# Side chains at the interface of a minibinder and an AfsR/SARP regulator

The target was an AfsR/SARP family transcriptional regulator from Enterococcus.

Target sequence: MEHTLSFKLLGTPTIKVDGNIKIFSFSKINALLYYMVINKQISRDEIAGILWPSKDEKSAKKNLRNTIYQANRSLGGEFIVSPNKSILTFNSDLIIESDTYRFEKDAYAHLEDYRDEFLKGFYLKDSDLFDAWLTKMRNLYEHQFIECCYQKVAEDISFHAVADVEKISEN

Starting binder sequence: MKLTESQKIFKRFKRAYRKAQRELERIQKKYEKKLAEGGDPEKVKKEMKREKRRARRGFLPKLRRLYYRYNRAVKEEAKQ

Folding the sequences together gives this model.
């Protein structure tokens, strides 16, 4: 049976499975899912280190396994899979939707999707590496938003000014 | 906790941009009402386009100033 996993991340974040909001018991589950939807295919070693930077490699990998297990249990199936020992990805049978996909593809056409700061109100207190990634992504979307807003206003004025000049010339 | 200069400018830009959007929506509704009251569709559309263009020209100086200040602040912050 095919499931839809939907993300709204440009603002206060929401995760939905088949139209129903999902709330998780641990912030690390949310962080894992957010990182995966943005990066699509990720290294197990990298995400373990990002989410648990103060743990040794063995402990971080154990915590990641537990986080994946709890995420899948909460989501109600095999949503997160490992195609091989090194990689995490979403199950290819899922339909995955995200406001970030539309915004990254064409921010100019989807400015309304930027409701507020990326992952507004979300942070991991105990991971400098995740915080650095979060700051980078917040800056990226912010820069795209202001750039496209300005271009949209500037282009509308220039386009109309050209049309007005043509009218004046004919008169 | 503490907002950077670029973050402060971004908040001001975002507020100004959304205010401009609301004014353009007000103009849209104004002319939709004129059309519903029996106004000539081609004349109503033409007048609406003119009023929207005038409003955009009124918004641009502030938005342009904030946009350039934002980019400058981002560049200065990147040096640190």
């Amino acid at each position: 049976m095919e499931h839809t996993l939907s993300f709204k991340l440009l603002g206060t974040p929401t995760i939905k499975v088949d139209g129903n909001i999902k709330i998780f018991s641990f912030s690390k589950i949310n962080a894992l899912l957010y990182y995966m939807v943005i990066n699509k295919q990720i290294s197990r070693d990298e995400i373990a280190g990002i989410l648990w930077p103060s743990k040794d490699e063995k402990s971080a990998k154990k915590n990641l396994r537990n986080t994946i297990y709890q995420a899948n249990r909460s989501l109600g199936g095999e949503f997160i899979v490992s195609p091989n020992k090194s990689i995490l990805t979403f199950n290819s049978d899922l339909i995955i939707e995200s406001d970030t996909y539309r915004f990254e593809k064409d921010a100019y056409a989807h400015l309304e999707d930027y409701r507020d700061e990326f992952l507004k109100g979300f942070y991991l207190k105990d991971s400098d590496l995740f915080d650095a990634w979060l700051t980078k992504m917040r800056n990226l979307y912010e820069h795209q938003f202001i750039e496209c807003c300005y271009q949209k206003v500037a282009e509308d004025i220039s386009f109309h000014a050209v049309a007005d000049v043509e009218k004046i010339s004919e008169n | 906790m503490k907002l950077t200069e670029s973050q402060k400018i971004f908040k001001r830009f975002k507020r100004a941009y959304r205010k401009a959007q609301r004014e353009l929506e007000r103009i849209q509704k104004k002319y939709e009402k004129k059309l519903a009251e029996g106004g000539d569709p081609e004349k109503v559309k033409k007048e609406m386009k003119r009023e929207k263009r005038r409003a955009r020209r009124g918004f641009l100086p502030k938005l342009r100033r904030l946009y350039y200040r934002y980019n400058r602040a981002v560049k200065e912050e990147a040096k640190q």

All structures and binding effects described here were predicted by computer rather than measured.

## 1. Candidate F10E

Relative to the parent sequence, F10E made the predicted interaction with the target much weaker. F10, on the binder's first helix, had rested against target residues Y114, E142, F145 and I146. With glutamate there, the binder could no longer be placed reliably.

This patch offered mostly aromatic and aliphatic surface, a natural partner for a phenyl ring. Glutamate probably failed because it removed that ring and brought a negative charge, which is costly to bury, close to the target's E142. The parent kept F10.

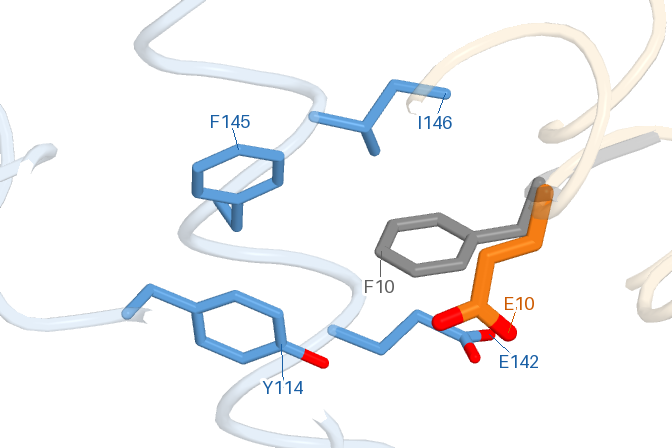
F10E laid onto the parent's pose beside target Y114, E142, F145 and I146, with the old side chain gray, the new one orange and target residues blue. Here and below, any dashes link polar atoms that lie close in one sampled model; the text counts only contacts that most of the models share.

## 2. Candidate Q21Y+Q28I

When Q21Y+Q28I was introduced into the parent sequence, predicted binding declined. Neither glutamine, both on the first helix, had made a consistent contact. Y21 now reached target E112, while I28 stayed out of the interface.

The binder also changed position. Its K45 met target V162, its L60 met target A154, and its R64 formed a hydrogen bond to target Y150. These additions did not explain the decline, but they showed that new contacts need not mean a better fit. Neither substitution was kept.

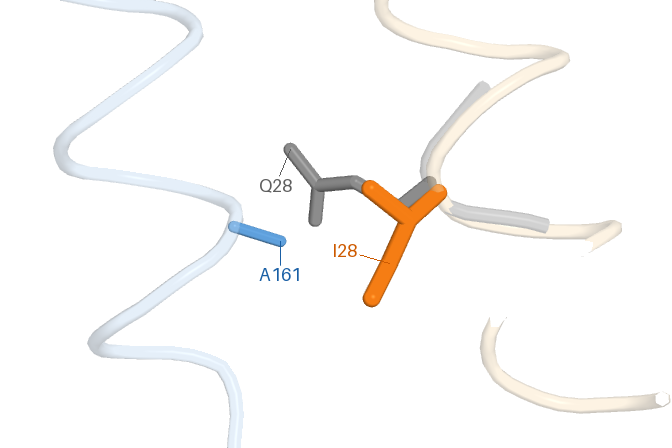
Q28I near target A161, with the old binder laid onto the new pose.

## 3. Candidate Q21Y

For Q21Y alone, the predicted binding verdict was unfavorable. The tyrosine lay against target K152, a reasonable pairing because a ring can cover lysine's hydrocarbon stem.

However, the binder moved again. Its L24 and R56 found target V153 and its L60 found A154, but R56 no longer lay against target D156 and L63 left V153. The hydrogen bond from binder R18 to the backbone of target Y114 also disappeared. In this background, accommodating the ring seemed to cost more than it returned, and the parent was unchanged.

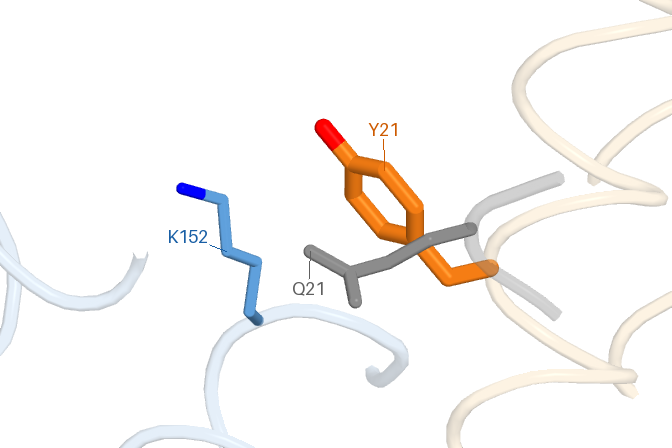
Q21Y beside target K152.

## 4. Candidate Q21Y+K49R

Compared with the parent sequence, Q21Y+K49R weakened the modelled interaction. Y21 only grazed target K152 and V153, and position 49, on the second helix, made no lasting contact as either lysine or arginine.

As the binder resettled, its first helix lost F10's contact with target Y114, K14's salt bridge to target D116 and R18's hydrogen bond to the Y114 backbone. Loosening the hold on this target loop was a plausible cause of the decline. The pair was discarded.

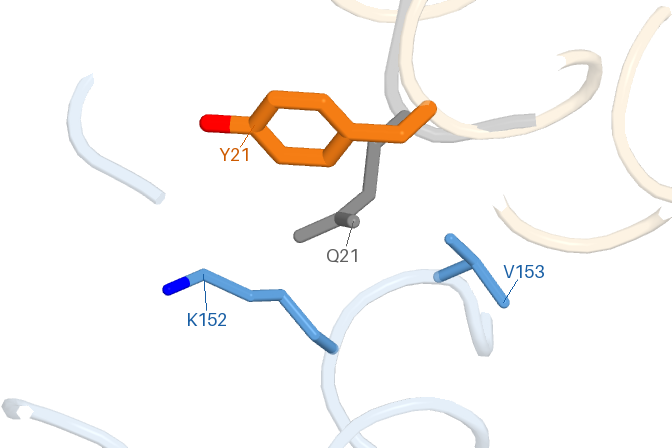
Q21Y near target K152 and V153, with the old binder laid onto the new pose.

## 5. Candidate N71L

When N71L entered the parent sequence, computed binding declined. N71, on the second helix, had no regular partner, and leucine merely brushed target H143. Binder R64 gained a hydrogen bond to target Y150, but those from binder R18 to the target Y114 backbone and from binder Y67 to target E147 were lost.

A hydrophobic side chain generally pays off when it buries surface. This one apparently buried too little to offset the disturbance elsewhere, so N71 stayed.

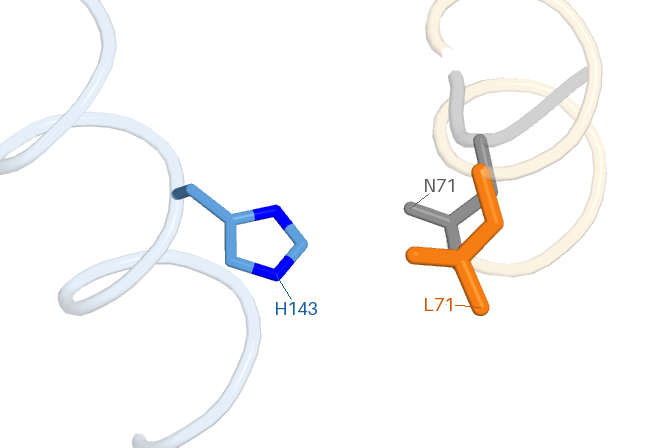
N71L beside target H143.

## 6. Candidate R53N+R56A

For R53N+R56A, the modelled verdict was unfavorable. On the second helix, R53 had lain against target H160, while R56 had covered target D156 and I157 and formed a salt bridge with D156. The shorter N53 only skimmed target I157 and S158, and A56 retained just I157.

The binder shifted, bringing its F59 onto target I157 and losing R18's hydrogen bond to the target Y114 backbone. Reduced reach and the missing salt bridge may both have mattered, but the two substitutions could not be judged separately. Both arginines remained.

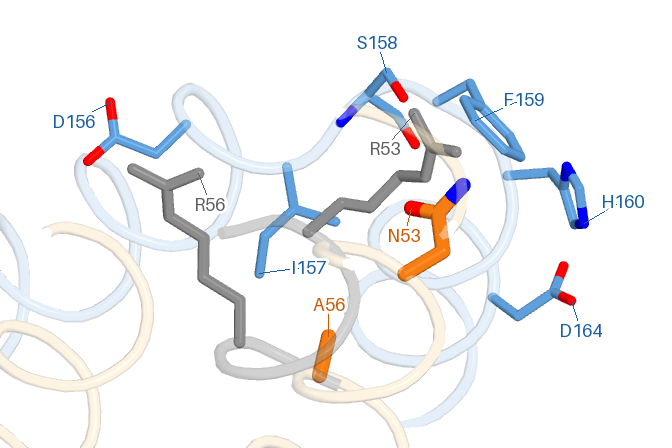
R53N+R56A near target D156, I157, S158 and H160.

## 7. Candidate A20G+K49R

Relative to the parent sequence, A20G+K49R made the predicted interaction stronger. Position 20, on the first helix, had no consistent target contact before or after, and R49 made only a glancing contact with target H160. Binder L63 actually lost its contact with target V153, as did binder Y67 with target I146.

The contacts did not explain the gain. Glycine removes a methyl group and frees the backbone, which might have let the helices settle differently, but this candidate could not assign credit to either substitution. Both were carried forward as the new parent sequence.

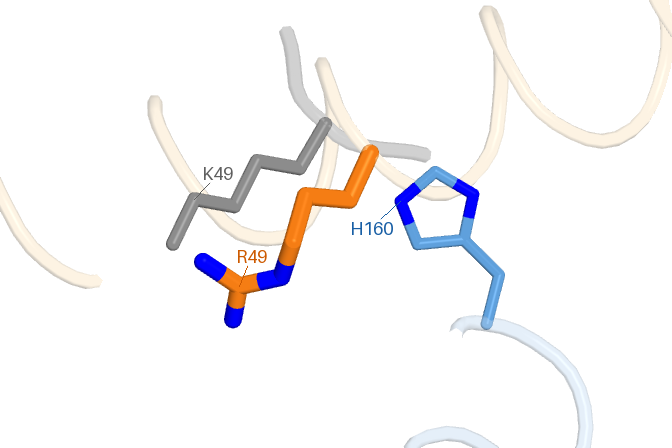
K49R beside target H160.

## 8. Candidate F10I+Y17S

When F10I+Y17S was introduced into the new parent, predicted binding fell sharply, and no dependable arrangement of the complex emerged. F10 had occupied the patch formed by target Y114, E142, F145 and I146, while Y17, two turns along the same helix, had covered target C149 and V153.

Isoleucine preserved hydrophobicity but not the flat ring, and serine preserved a hydroxyl but little bulk. Either loss could have undermined the packing. The pair was not adopted.

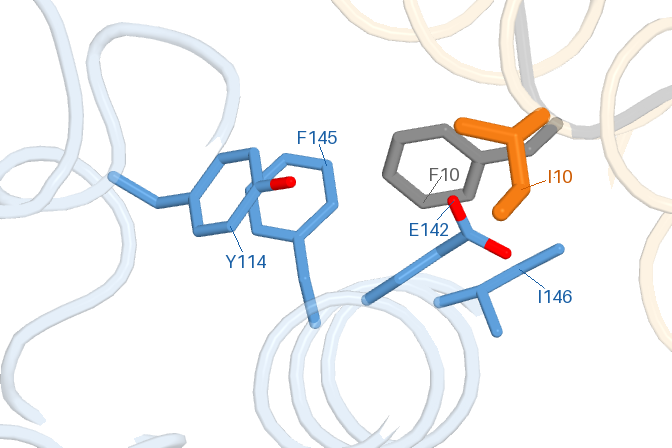
F10I laid onto the parent's pose beside target Y114, E142, F145 and I146.

## 9. Candidate M48K

For M48K, the predicted binding verdict was neutral. Neither methionine nor lysine at this second-helix position engaged the target, which probably explained why the added charge was tolerated. Binder L63 regained its contact with target V153 without an evident benefit. The parent retained M48.

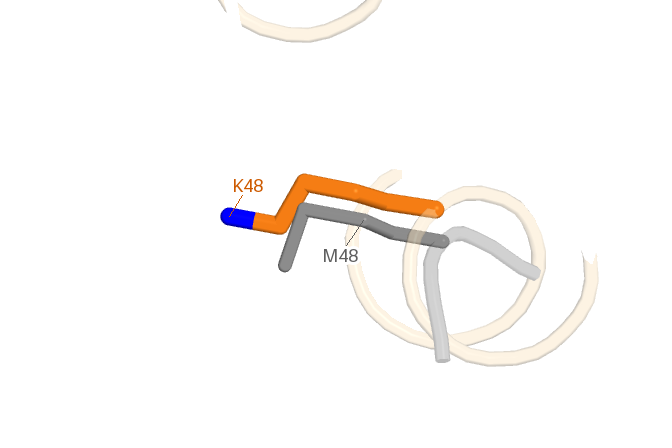
M48K, with no target residue close enough to be drawn.

## 10. Candidate Q28I

Relative to the parent sequence, Q28I left the predicted interaction neither stronger nor weaker. Position 28 had no stable target partner with either side chain, so the extra hydrophobic surface presumably had nothing to cover. Binder L63 again returned to target V153.

This result was consistent with Q21Y driving the decline in candidate 2, although the parent had since changed. Q28 was kept.

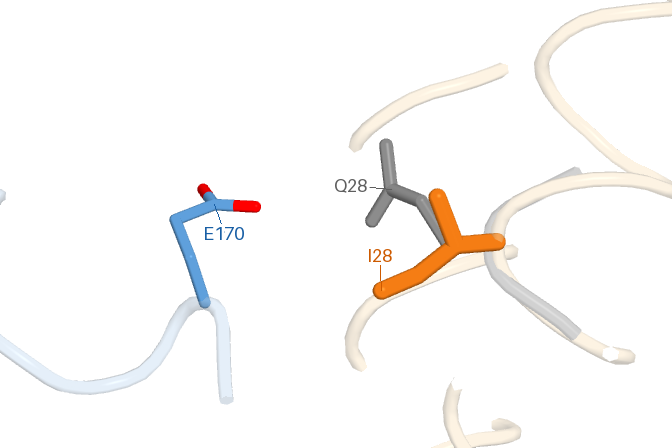
Q28I with target E170.

## 11. Candidate Y17N+R53E

When Y17N+R53E was placed in the parent sequence, modelled binding dropped steeply and the binder's position became uncertain. Y17 had covered target C149 and V153, and R53 had leaned on target H160.

Asparagine was a small, polar replacement for a ring on a nonpolar surface, while glutamate reversed a charge near a target helix carrying the acidic D156. The resemblance to candidate 8 cast suspicion on the loss of Y17, without isolating it. Neither substitution was retained.

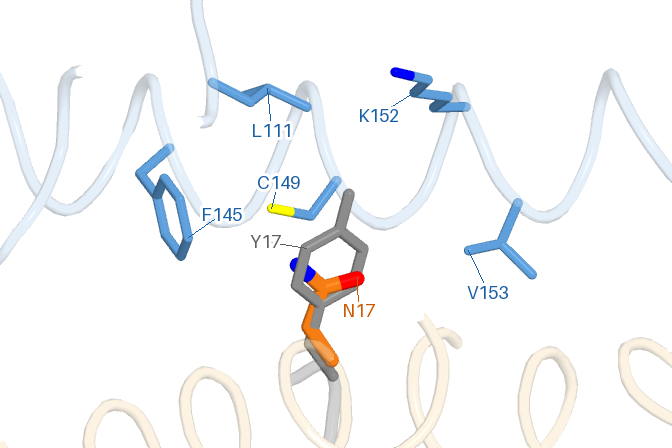
Y17N laid onto the parent's pose near target L111, F145, C149, K152 and V153.

## 12. Candidate F10W+F13Q

For F10W+F13Q, the computed verdict was strongly unfavorable, with no trustworthy bound structure. F10 had fitted among target Y114, E142, F145 and I146, and F13, one turn away, had touched target I146, C149 and Y150.

Tryptophan remained aromatic but may have been too large, and glutamine put a polar amide against largely nonpolar surface. Either could have been responsible, so this did not establish that tryptophan alone was unsuitable. Both phenylalanines stayed.

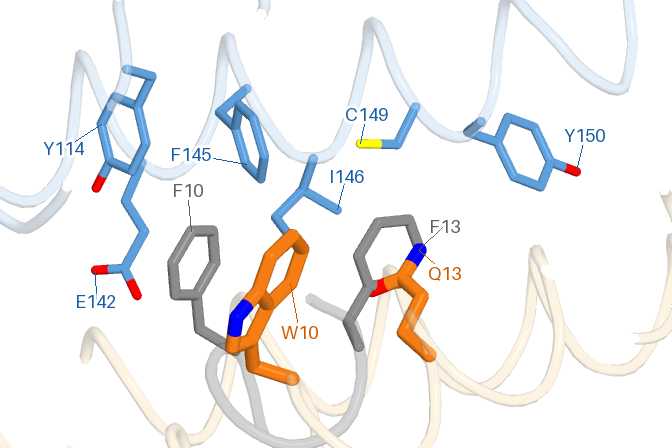
F10W+F13Q beside target Y114, E142, F145, I146, C149 and Y150.

## 13. Candidate Q21Y

Relative to the parent sequence, which now carried A20G+K49R, Q21Y made the predicted interaction stronger. Q21 had only brushed target V153. Y21 lay against target K152 and D156 and formed a hydrogen bond to D156, putting both its ring and its polar character to use.

The binder repositioned itself. Its R56 gave up target D156, including the salt bridge, and moved onto H160, while its L60 reached target D156 and its L63 regained V153.

This sequence differed from candidate 4 only by A20G, so the glycine changed how the tyrosine-bearing binder fared. Perhaps removing the neighboring methyl group allowed an approach in which Y21 could reach target D156. Q21Y was carried forward into the parent sequence.

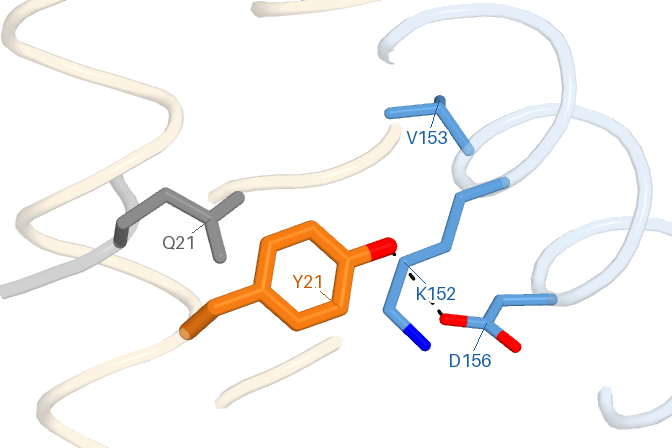
Q21Y beside target K152, V153 and D156.

## 14. Candidate R53K

When R53K was introduced into this parent, predicted binding held steady. In the repositioned binder, R53 no longer had a persistent target contact, and lysine made none either. A swap that preserved positive charge outside the interface had little obvious reason to matter. R53 remained.

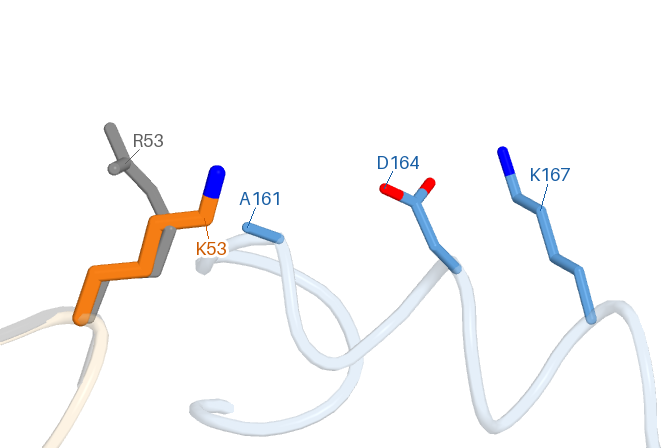
R53K near target A161, D164 and K167.

## 15. Candidate R64E

For R64E, the modelled verdict was neutral despite the charge reversal. R64, on the second helix, had lain against target Y150 and I157. Glutamate preserved both contacts and added a hydrogen bond to Y150.

The position therefore seemed to rely more on packing, which either side chain could supply, than on the sign of its charge. The extra hydrogen bond brought no clear gain, and R64 was kept.

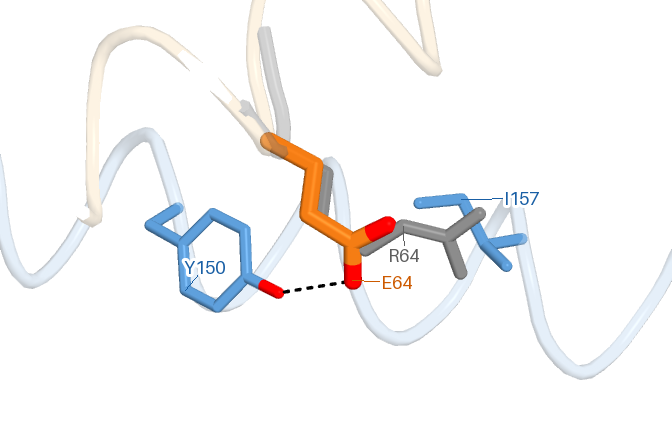
R64E beside target Y150 and I157.

## 16. Candidate F13R+K14R

Relative to the parent sequence, F13R+K14R made the predicted interaction far weaker, leaving no credible placement of the binder. F13 had covered target I146 and C149, while K14 had rested on target F145 and formed a salt bridge with target D116.

Arginine could in principle preserve that salt bridge, whereas at position 13 it brought a charge onto hydrophobic surface. F13R was thus the likelier cause, though it was not tested alone. The pair was rejected.

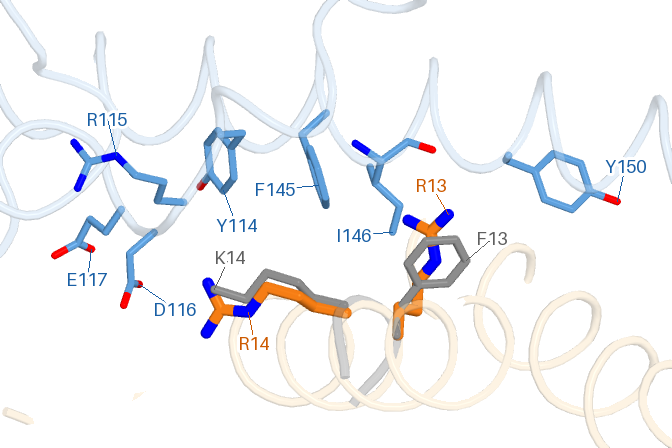
F13R+K14R laid onto the parent's pose near target Y114, D116, F145, I146 and Y150.

## 17. Candidate Y17N+Y70K

When Y17N+Y70K was introduced into the parent sequence, predicted binding deteriorated severely, and the complex could not be modelled with confidence. Y17 had covered target C149 and V153. Y70, on the second helix, had lain against target E142, H143 and I146 and formed hydrogen bonds to E142 and H143.

Lysine might have paired with target E142, but it could not reproduce a broad ring tipped with a hydroxyl. Because Y17 was replaced too, the cost of Y70K itself remained unknown. The parent was unchanged.

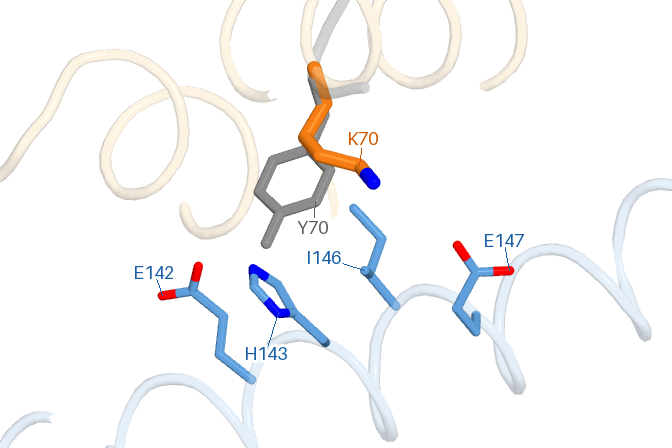
Y70K laid onto the parent's pose beside target E142, H143, I146 and E147.

## The final design and the target's preferences

The best design carried A20G+Q21Y+K49R. It was predicted to bind far better than the starting binder, with a confidently modelled interface.

Final binder sequence: MKLTESQKIFKRFKRAYRKGYRELERIQKKYEKKLAEGGDPEKVKKEMRREKRRARRGFLPKLRRLYYRYNRAVKEEAKQ

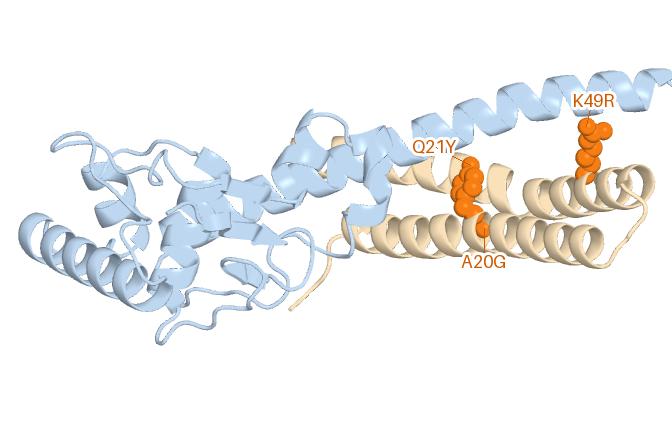
The whole final complex, with the target pale blue, the binder pale orange and the side chains that differ from the start shown as orange spheres.

The predictions favored an aromatic face on the binder's first helix, with F10, F13 and Y17 covering the target surface around F145, I146, C149 and V153. Every candidate that replaced any of them fared far worse, although only position 10 was tested alone. Beside them, the positively charged binder residues K14 and R18 held the target loop, through a salt bridge to D116 and hydrogen bonds to the backbone of Y114 and R115. A binder tyrosine at 21, reaching target K152 and D156, helped only when glycine occupied position 20.

On the second helix, the favored design placed the hydrophobic L60 and L63 against target V153, and the long R56 against target H160. Binder Y67 and Y70 combined packing around target I146 with hydrogen bonds to target E147, E142 and H143. Most of these roles rested on modelled contacts rather than isolated substitutions. Binder position 64 accepted either arginine or glutamate, and the single substitutions at 28, 48 and 53 made little difference.

The predictions argued against putting small, polar or charged side chains on the aromatic face, shortening both arginines at 53 and 56, and adding leucine at 71. They also discouraged buying a new contact at the expense of the binder's hold on the target's Y114–D116 loop.